# Substitutions in a minibinder against an AraC-type domain protein

The target is an AraC-type arabinose-binding/dimerisation domain-containing protein from the DPANN group: MELTKPLLIKRTDTNKIKTSSGEFLEYISWKQCKDLAVGIGVHNKRFPNEGYLVSKKVNEIVMLLKGKGSIVVNINNKEERLVLEPEAIAFIPKNVPFYFDPDPSMEILSSTGPAWFPKQQSGLDYKRKESGRMIL

The starting binder has 82 residues: MEVTEEQKKEIAEKLLKVKAKSGAEKIEIDFYGNEILADLDNGESIYAGPSSNIEKIVKEFKELLDEYEEELEEELEEEEAA

Predicted starting complex, target first:
């Protein structure tokens, strides 16, 4: 359902996505707004477990809210570490592989423009391919 | 490289147990070859991946389902004790 009116979105109103690193709280997703997505990532270990995230269509910003950690980017097969600081913004352009590396845990605000959507994401050595859908 | 029909069946069986315990009316599952996303209509989702290894993604997803099921069982026990 697309958002068409102003509203206040509380943490308790978010869609909670359970992941191996912790959870991601969707405040605004691609199903609600095509121009931007916003959420909070709670990471208690590396995310993803292995490899990298690569967005093909969106740019991302990240701000540390709690805890400590870094964003590790891979540029020309060389890793570079963006150590997050309070109030600092990490900018991750499209097509740059990265992963979240908490130390030991962190909460981050993430936002993308345009809205992140599943089909645009890939990994460094693979392309996302839809292989099935079920409704239970 | 895809999740097999046998793996999808195993995942569906686990998700039906989760559906019953969570009170969700519908669960939508998307398999992306290297990721698995299950959206419950109760405001929660379970996501595994990405990874280059489908066997690891299926294992990760099953582990997340087991953890979530345990959380649901703990919540039900707390409600009964209250």
């Amino acid at each position: 359902m697309e958002l068409t009116k102003p509203l206040l979105i509380k943490r308790t109103d978010t869609n909670k996505i359970k992941t191996s690193s912790g959870e991601f709280l969707e405040y605004i997703s691609w199903k609600q707004c095509k121009d931007l997505a916003v959420g909070i990532g709670v990471h208690n270990k590396r995310f993803p477990n292995e490899g990298y995230l690569v967005s093909k269509k969106v740019n991302e910003i990240v701000m540390l809210l709690k805890g400590k950690g870094s964003i590790v980017v891979n540029i020309n097969n060389k890793e570079e570490r963006l150590v997050l600081e309070p109030e600092a913004i990490a900018f991750i352009p499209k097509n740059v592989p990265f992963y979240f590396d908490p130390d030991p845990s962190m909460e981050i605000l993430s936002s993308t423009g345009p809205a992140w959507f599943p089909k645009q994401q890939s990994g460094l050595d693979y392309k996302r391919k839809e292989s099935g859908r079920m409704i239970l | 490289m895809e999740v097999t029909e046998e793996q999808k069946k195993e995942i569906a069986e686990k998700l039906l147990k989760v559906k019953a315990k969570s009170g969700a009316e519908k669960i939508e599952i998307d398999f992306y070859g290297n990721e698995i996303l299950a959206d419950l209509d109760n405001g929660e989702s379970i996501y595994a991946g990405p990874s280059s290894n489908i066997e690891k993604i299926v294992k990760e997803f099953k582990e997340l389902l087991d953890e979530y099921e345990e959380e649901l069982e703990e919540e039900l026990e707390e409600e009964e004790a209250a």

The site centres on two target strands. Binder strand 1 pairs with the target's Gly132 to Leu136, and binder strand 3 with its Lys16 to Lys18. A binder helix flanks each pairing, and a binder loop meets the target around Pro48 and Glu50. All structures and binding effects described here are computed, not measured.

## Glutamate 35 to aspartate, proline 50 to serine

Predicted binding is essentially unchanged, so the starting design remains the running best. Asp35 keeps the salt bridge to target Arg128 but loses the hydrogen bond to target Gln121. Ser50 still touches the target's Pro48, gives up Leu53, and trades packing against Tyr126 for a backbone hydrogen bond.

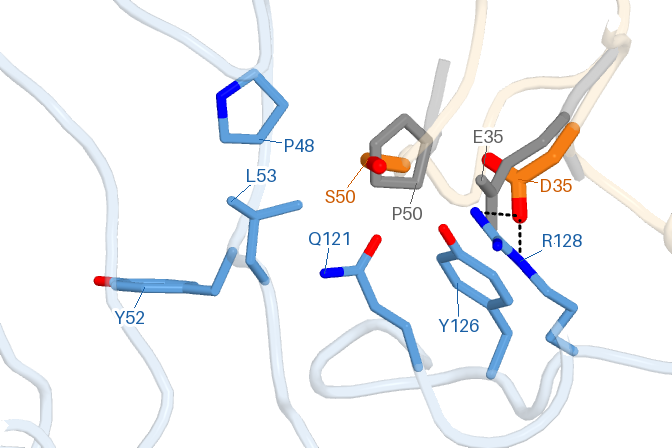
Proline 50 to serine and glutamate 35 to aspartate near target Pro48, Tyr126 and Arg128, with old side chains gray, new ones orange and target residues blue. Each close-up shows one of several predicted models, with close polar atoms joined by dashes; some don't hold up in repeat predictions, and the text doesn't count them.

## Isoleucine 27 to glutamine, leucine 64 to arginine

This design ranks far lower, with no reliable predicted pose. Ile27 had paired its backbone with target Leu136, and Leu64 had rested against target Lys18 and Thr19. Arginine might be repelled by that lysine, though either substitution could be responsible.

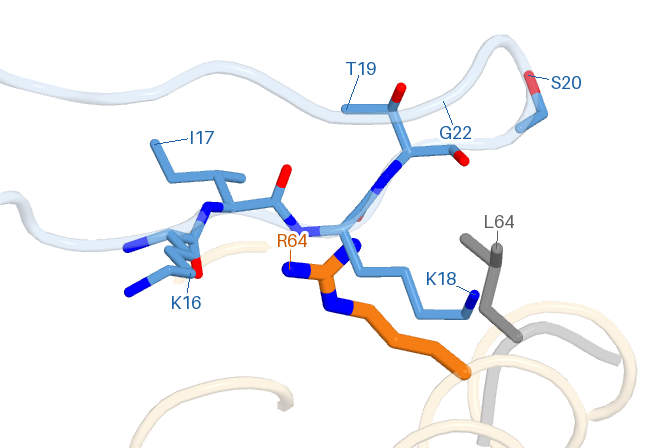
Leucine 64 to arginine, laid onto the earlier pose, near target Lys18 and Thr19.

## Isoleucine 29 to valine, glutamate 60 to leucine

The prediction is about level, and the running best stays. Val29 keeps its backbone pairing and packing with target Met134 but no longer reaches Leu136; binder Ala12 now touches both, perhaps compensating. Leu60 stays against target Ser20, without glutamate's hydrogen bonds to Ser20 and Asn49.

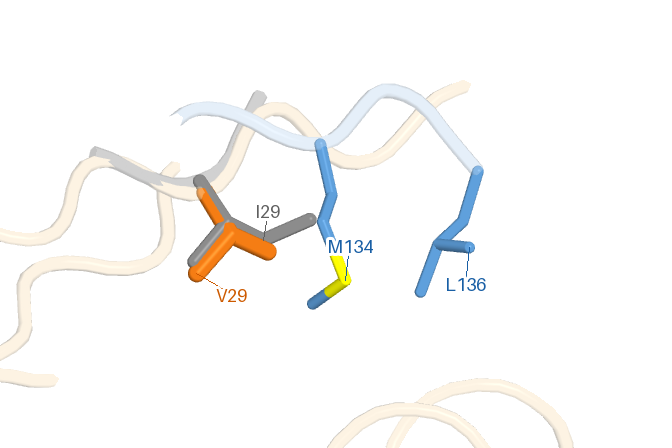
Isoleucine 29 to valine beside target Met134 and Leu136.

## Tyrosine 47 to glutamate, proline 50 to valine

The pair comes out far behind in the prediction, and the binder cannot be placed with confidence. Tyr47 had lain against the target's Thr19 and Phe47 and hydrogen-bonded to its Gln121. Glutamate probably replaces that ring poorly, while valine removes proline's constraint on the nearby loop.

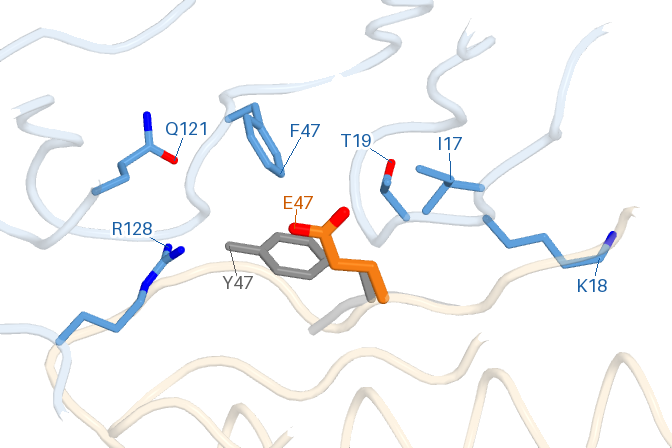
Tyrosine 47 to glutamate among target Thr19, Phe47 and Gln121.

## Glutamate 35 to aspartate, aspartate 39 to glutamate

These substitutions are predicted to stabilize the complex, and this becomes the running best. Asp39 only grazed target Lys31, whereas glutamate, one methylene longer, forms a salt bridge. Asp35 again holds target Arg128 and loses Gln121. The new bridge is a plausible cause, although Glu39 is not tested alone.

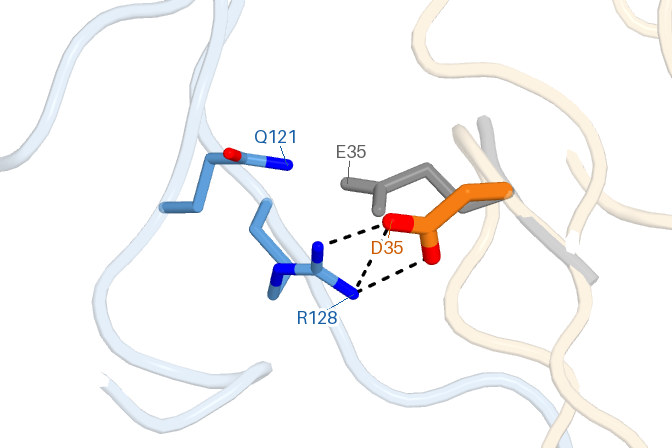
Glutamate 35 to aspartate near target Gln121 and Arg128.

## Serine 45 to lysine, proline 50 to serine

Predicted binding is greatly reduced. Lys45 gains a salt bridge to target Glu26 but loses serine's hydrogen bond to target Asn15, and binder Gly43 unpairs from target Lys16. Ser50 again gives up target Leu53. Since Ser50 was tolerated earlier, I suspect the long lysine disturbs the strand pairing.

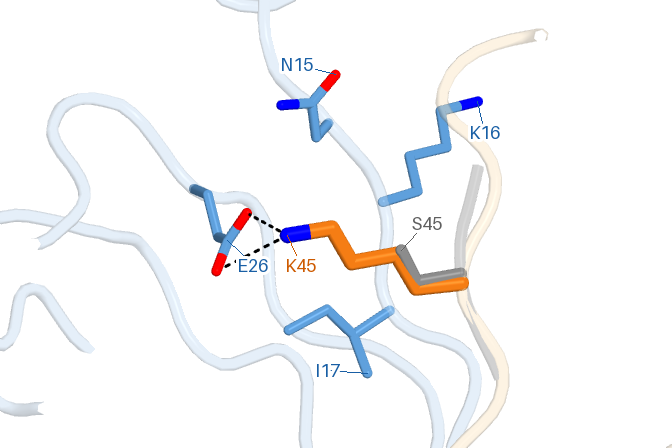
Serine 45 to lysine near target Asn15, Lys16 and Glu26.

## Leucine 16 to alanine, aspartate 30 to glutamate

This design ranks lower in the prediction. Ala16 scarcely reaches target Leu136, which leucine had covered, while Glu30 preserves the salt bridge to target Arg133. Binder Lys8 also leaves target Met134. Thinner hydrophobic packing seems the likelier cost.

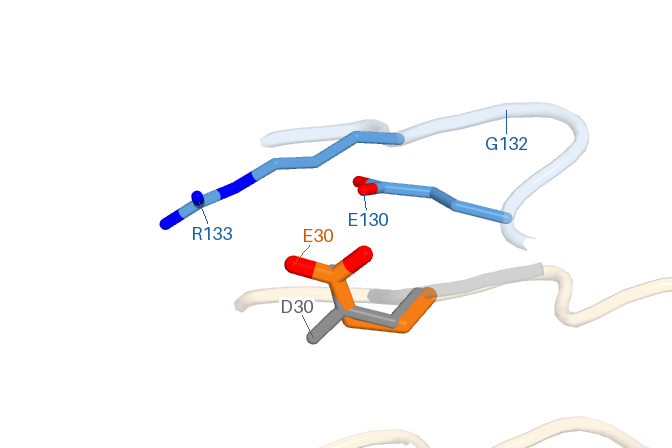
Aspartate 30 to glutamate beside target Glu130 and Arg133.

## Lysine 19 to isoleucine, glutamate 28 to glutamine

The pair is predicted to destabilize the complex severely, and the pose shifts. Ile19 loses lysine's packing against target Leu136, and neutral Gln28 loses the packing and salt bridge with target Arg133. Both losses fall along the same target strand and may together loosen it.

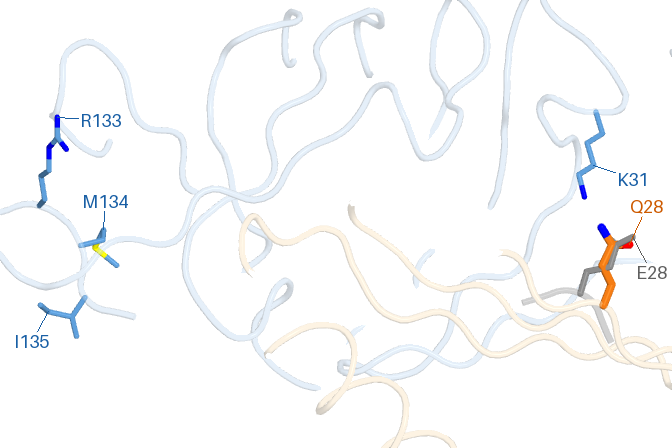
Glutamate 28 to glutamine near target Arg133 and Ile135.

## Glutamate 44 to phenylalanine, serine 45 to tyrosine

This design falls far behind, and the prediction finds no convincing pose. Ser45 had hydrogen-bonded to the target's Asn15 and paired with the backbone of its Lys16 and Lys18. Adjacent aromatic rings may be too bulky for so close an approach.

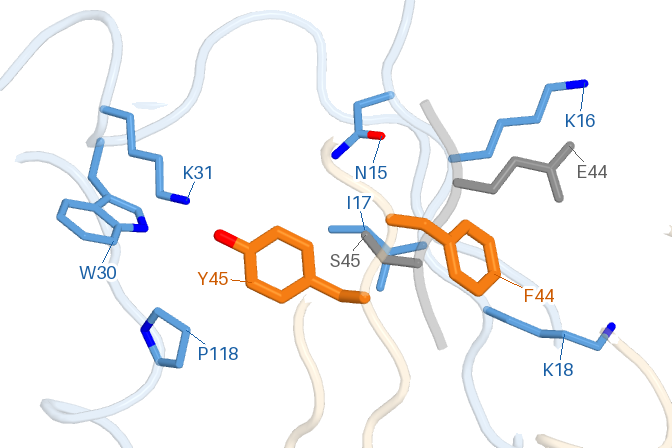
Glutamate 44 to phenylalanine and serine 45 to tyrosine along target Asn15 to Lys18.

## Proline 50 to serine, serine 52 to glycine

Predicted binding holds roughly steady, leaving the running best in place. Ser50 exchanges contact with target Leu53 for a hydrogen bond to the backbone of target Glu50, and Gly52 loses serine's contact with target Tyr126. Binder Ser51 gains backbone pairing with target Tyr52, which may offset the losses.

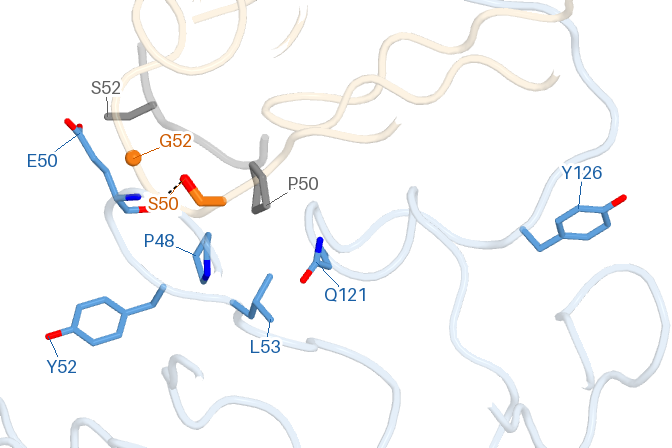
Proline 50 to serine and serine 52 to glycine near target Glu50, Leu53 and Tyr126.

## Glutamate 28 to aspartate, isoleucine 46 to proline

The prediction ranks this design much lower. Asp28 keeps the salt bridge to target Arg133 but no longer lies against it. Position 46 hardly meets the target before or after, but proline lacks an amide hydrogen and may distort strand 3 between its pairing residues.

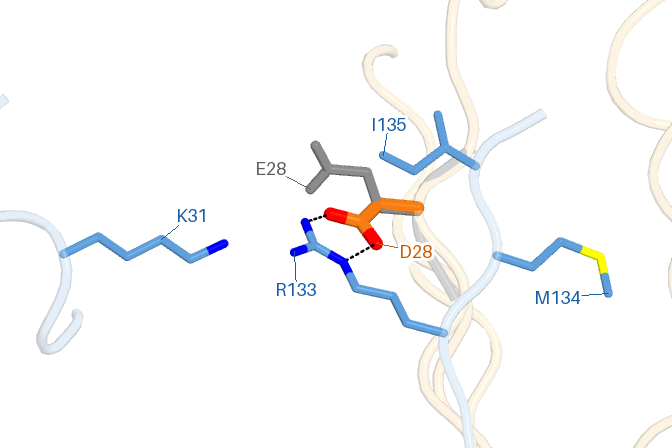
Glutamate 28 to aspartate beside target Arg133.

## Aspartate 35 to alanine, lysine 56 to asparagine

Predicted binding is improved, making this the new running best. Ala35 abandons the salt bridge to target Arg128. Asn56 replaces lysine's salt bridge to target Glu50 with a hydrogen bond and packing, and binder Ser51 settles against the same glutamate. Binder Leu64 and Glu67 regain target Lys18. A closer fit may outweigh the lost charge pairs, though neither substitution is isolated.

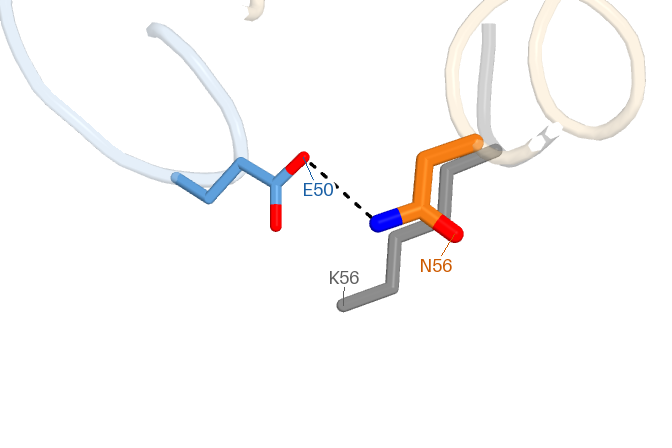
Lysine 56 to asparagine beside target Glu50.

## Glutamate 25 to threonine, glycine 43 to alanine

This pair comes out behind in the prediction. Position 25 stays peripheral, but Ala43 loses glycine's backbone pairing with target Lys16, perhaps because it cannot adopt the same backbone angles. Binder Glu44 picks up target Lys18 as Leu64 and Glu67 release it.

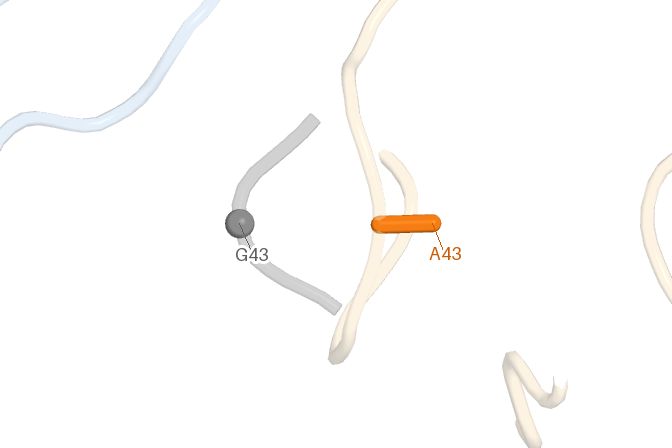
Glycine 43 to alanine, with the old binder laid onto the new pose and no target residue close enough to draw.

## Lysine 8 to glutamine, asparagine 53 to histidine

Predicted binding is sharply reduced. Lys8 had lain against target Met134, which glutamine only brushes; position 53 had little contact to lose. Binder Leu15 also leaves target Leu136, and Asp30 loses its salt bridge to target Arg133, suggesting that this whole side loosens.

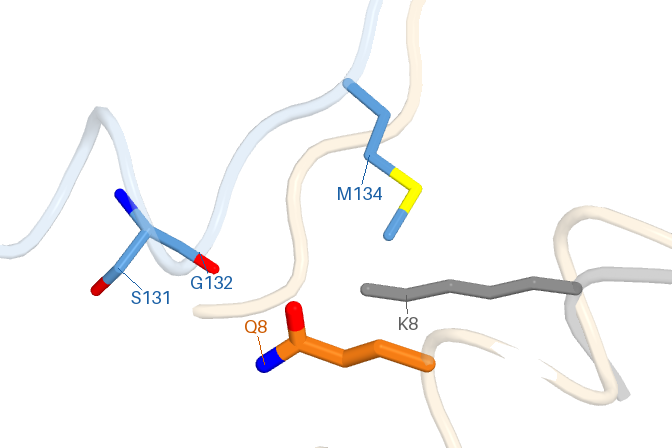
Lysine 8 to glutamine near target Ser131, Gly132 and Met134, with the old binder laid onto the new pose.

## Glutamate 60 to proline, leucine 64 to methionine

These substitutions are predicted to destabilize the complex greatly. Pro60 loses contact with target Ser20 and Asn49, while Met64 keeps target Thr19 but loses Lys18. Leucine at 60 was tolerated without glutamate's hydrogen bonds, so a proline-distorted helix or lost packing is the more plausible explanation.

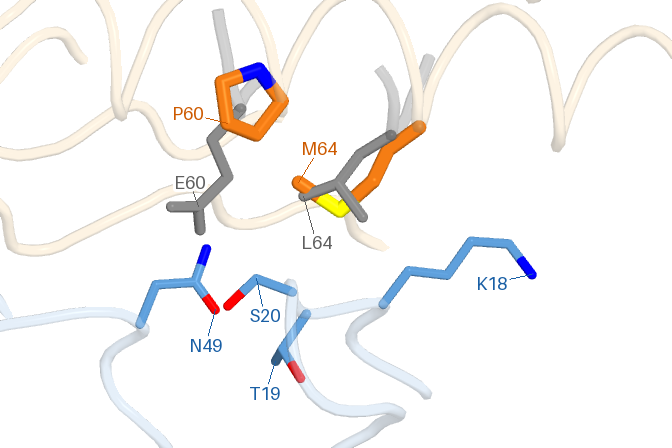
Glutamate 60 to proline and leucine 64 to methionine near target Lys18, Thr19, Ser20 and Asn49.

## Glutamate 44 to isoleucine, tyrosine 68 to glutamine

This design ranks far lower in the prediction. Ile44, like glutamate, only skims target Asn15 and Lys16, and Gln68 still touches target Lys18. Farther away, binder Ser51 and Asn56 lose packing with target Glu50. The local contacts do not explain so large a drop.

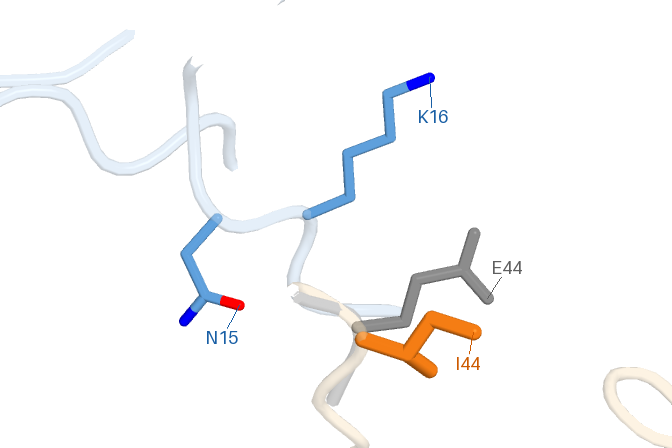
Glutamate 44 to isoleucine near target Asn15 and Lys16.

## Proline 50 to valine, leucine 64 to phenylalanine

The pair finishes far behind, without a dependable predicted pose. Pro50 had nestled against the target's Pro48, Leu53 and Gln121, and Leu64 against its Lys18 and Thr19. Branched valine may not suit the loop, or phenylalanine may crowd the helix's contact.

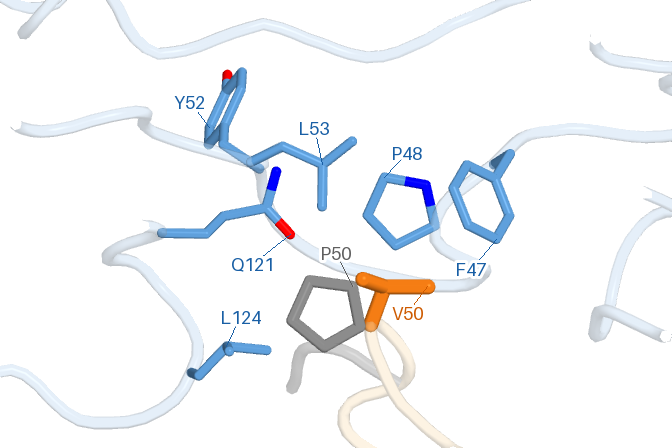
Proline 50 to valine among target Pro48, Leu53 and Gln121.

## What this target wants from a binder

The best design carries glutamate 35 to alanine, aspartate 39 to glutamate and lysine 56 to asparagine. It ranks far higher than the start, with a confidently predicted interface.

Its sequence is: MEVTEEQKKEIAEKLLKVKAKSGAEKIEIDFYGNAILAELDNGESIYAGPSSNIENIVKEFKELLDEYEEELEEELEEEEAA

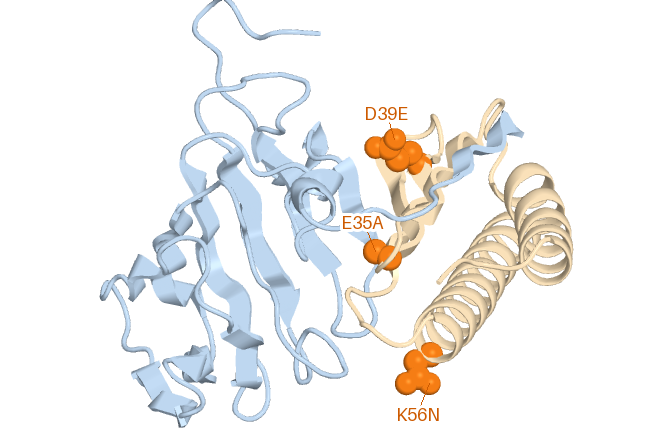
The final complex, with the target pale blue, the binder pale orange and side chains that differ from the start as orange spheres.

The predictions favor keeping both strand pairings, through binder Ile27, Ile29 and Phe31 on one side and Gly43, Ser45 and Tyr47 on the other. They favor aliphatic cover for the target's Met134 and Leu136, supplied by binder Leu15, Leu16, Ile29 and the hydrocarbon stems of Lys8 and Lys19. Binder positions 43 and 45 appear best kept small, and 47 aromatic.

Favored designs also put acids opposite the target's basic residues: Glu28 and Asp30 at Arg133, Glu39 at Lys31, and Glu67 and Glu71 at Lys18. Salt bridges from binder positions 35 and 56 look dispensable, with alanine and neutral, polar asparagine preferred together. Binder position 50 accepts proline or serine, and 64 does best as leucine.

The predictions argue against proline at binder positions 46 or 60, hydrophobic residues at 44, long or bulky ones at 45, valine at 50, and shortening or neutralizing Glu28. Each was tried only alongside another substitution, so these warnings remain inferences.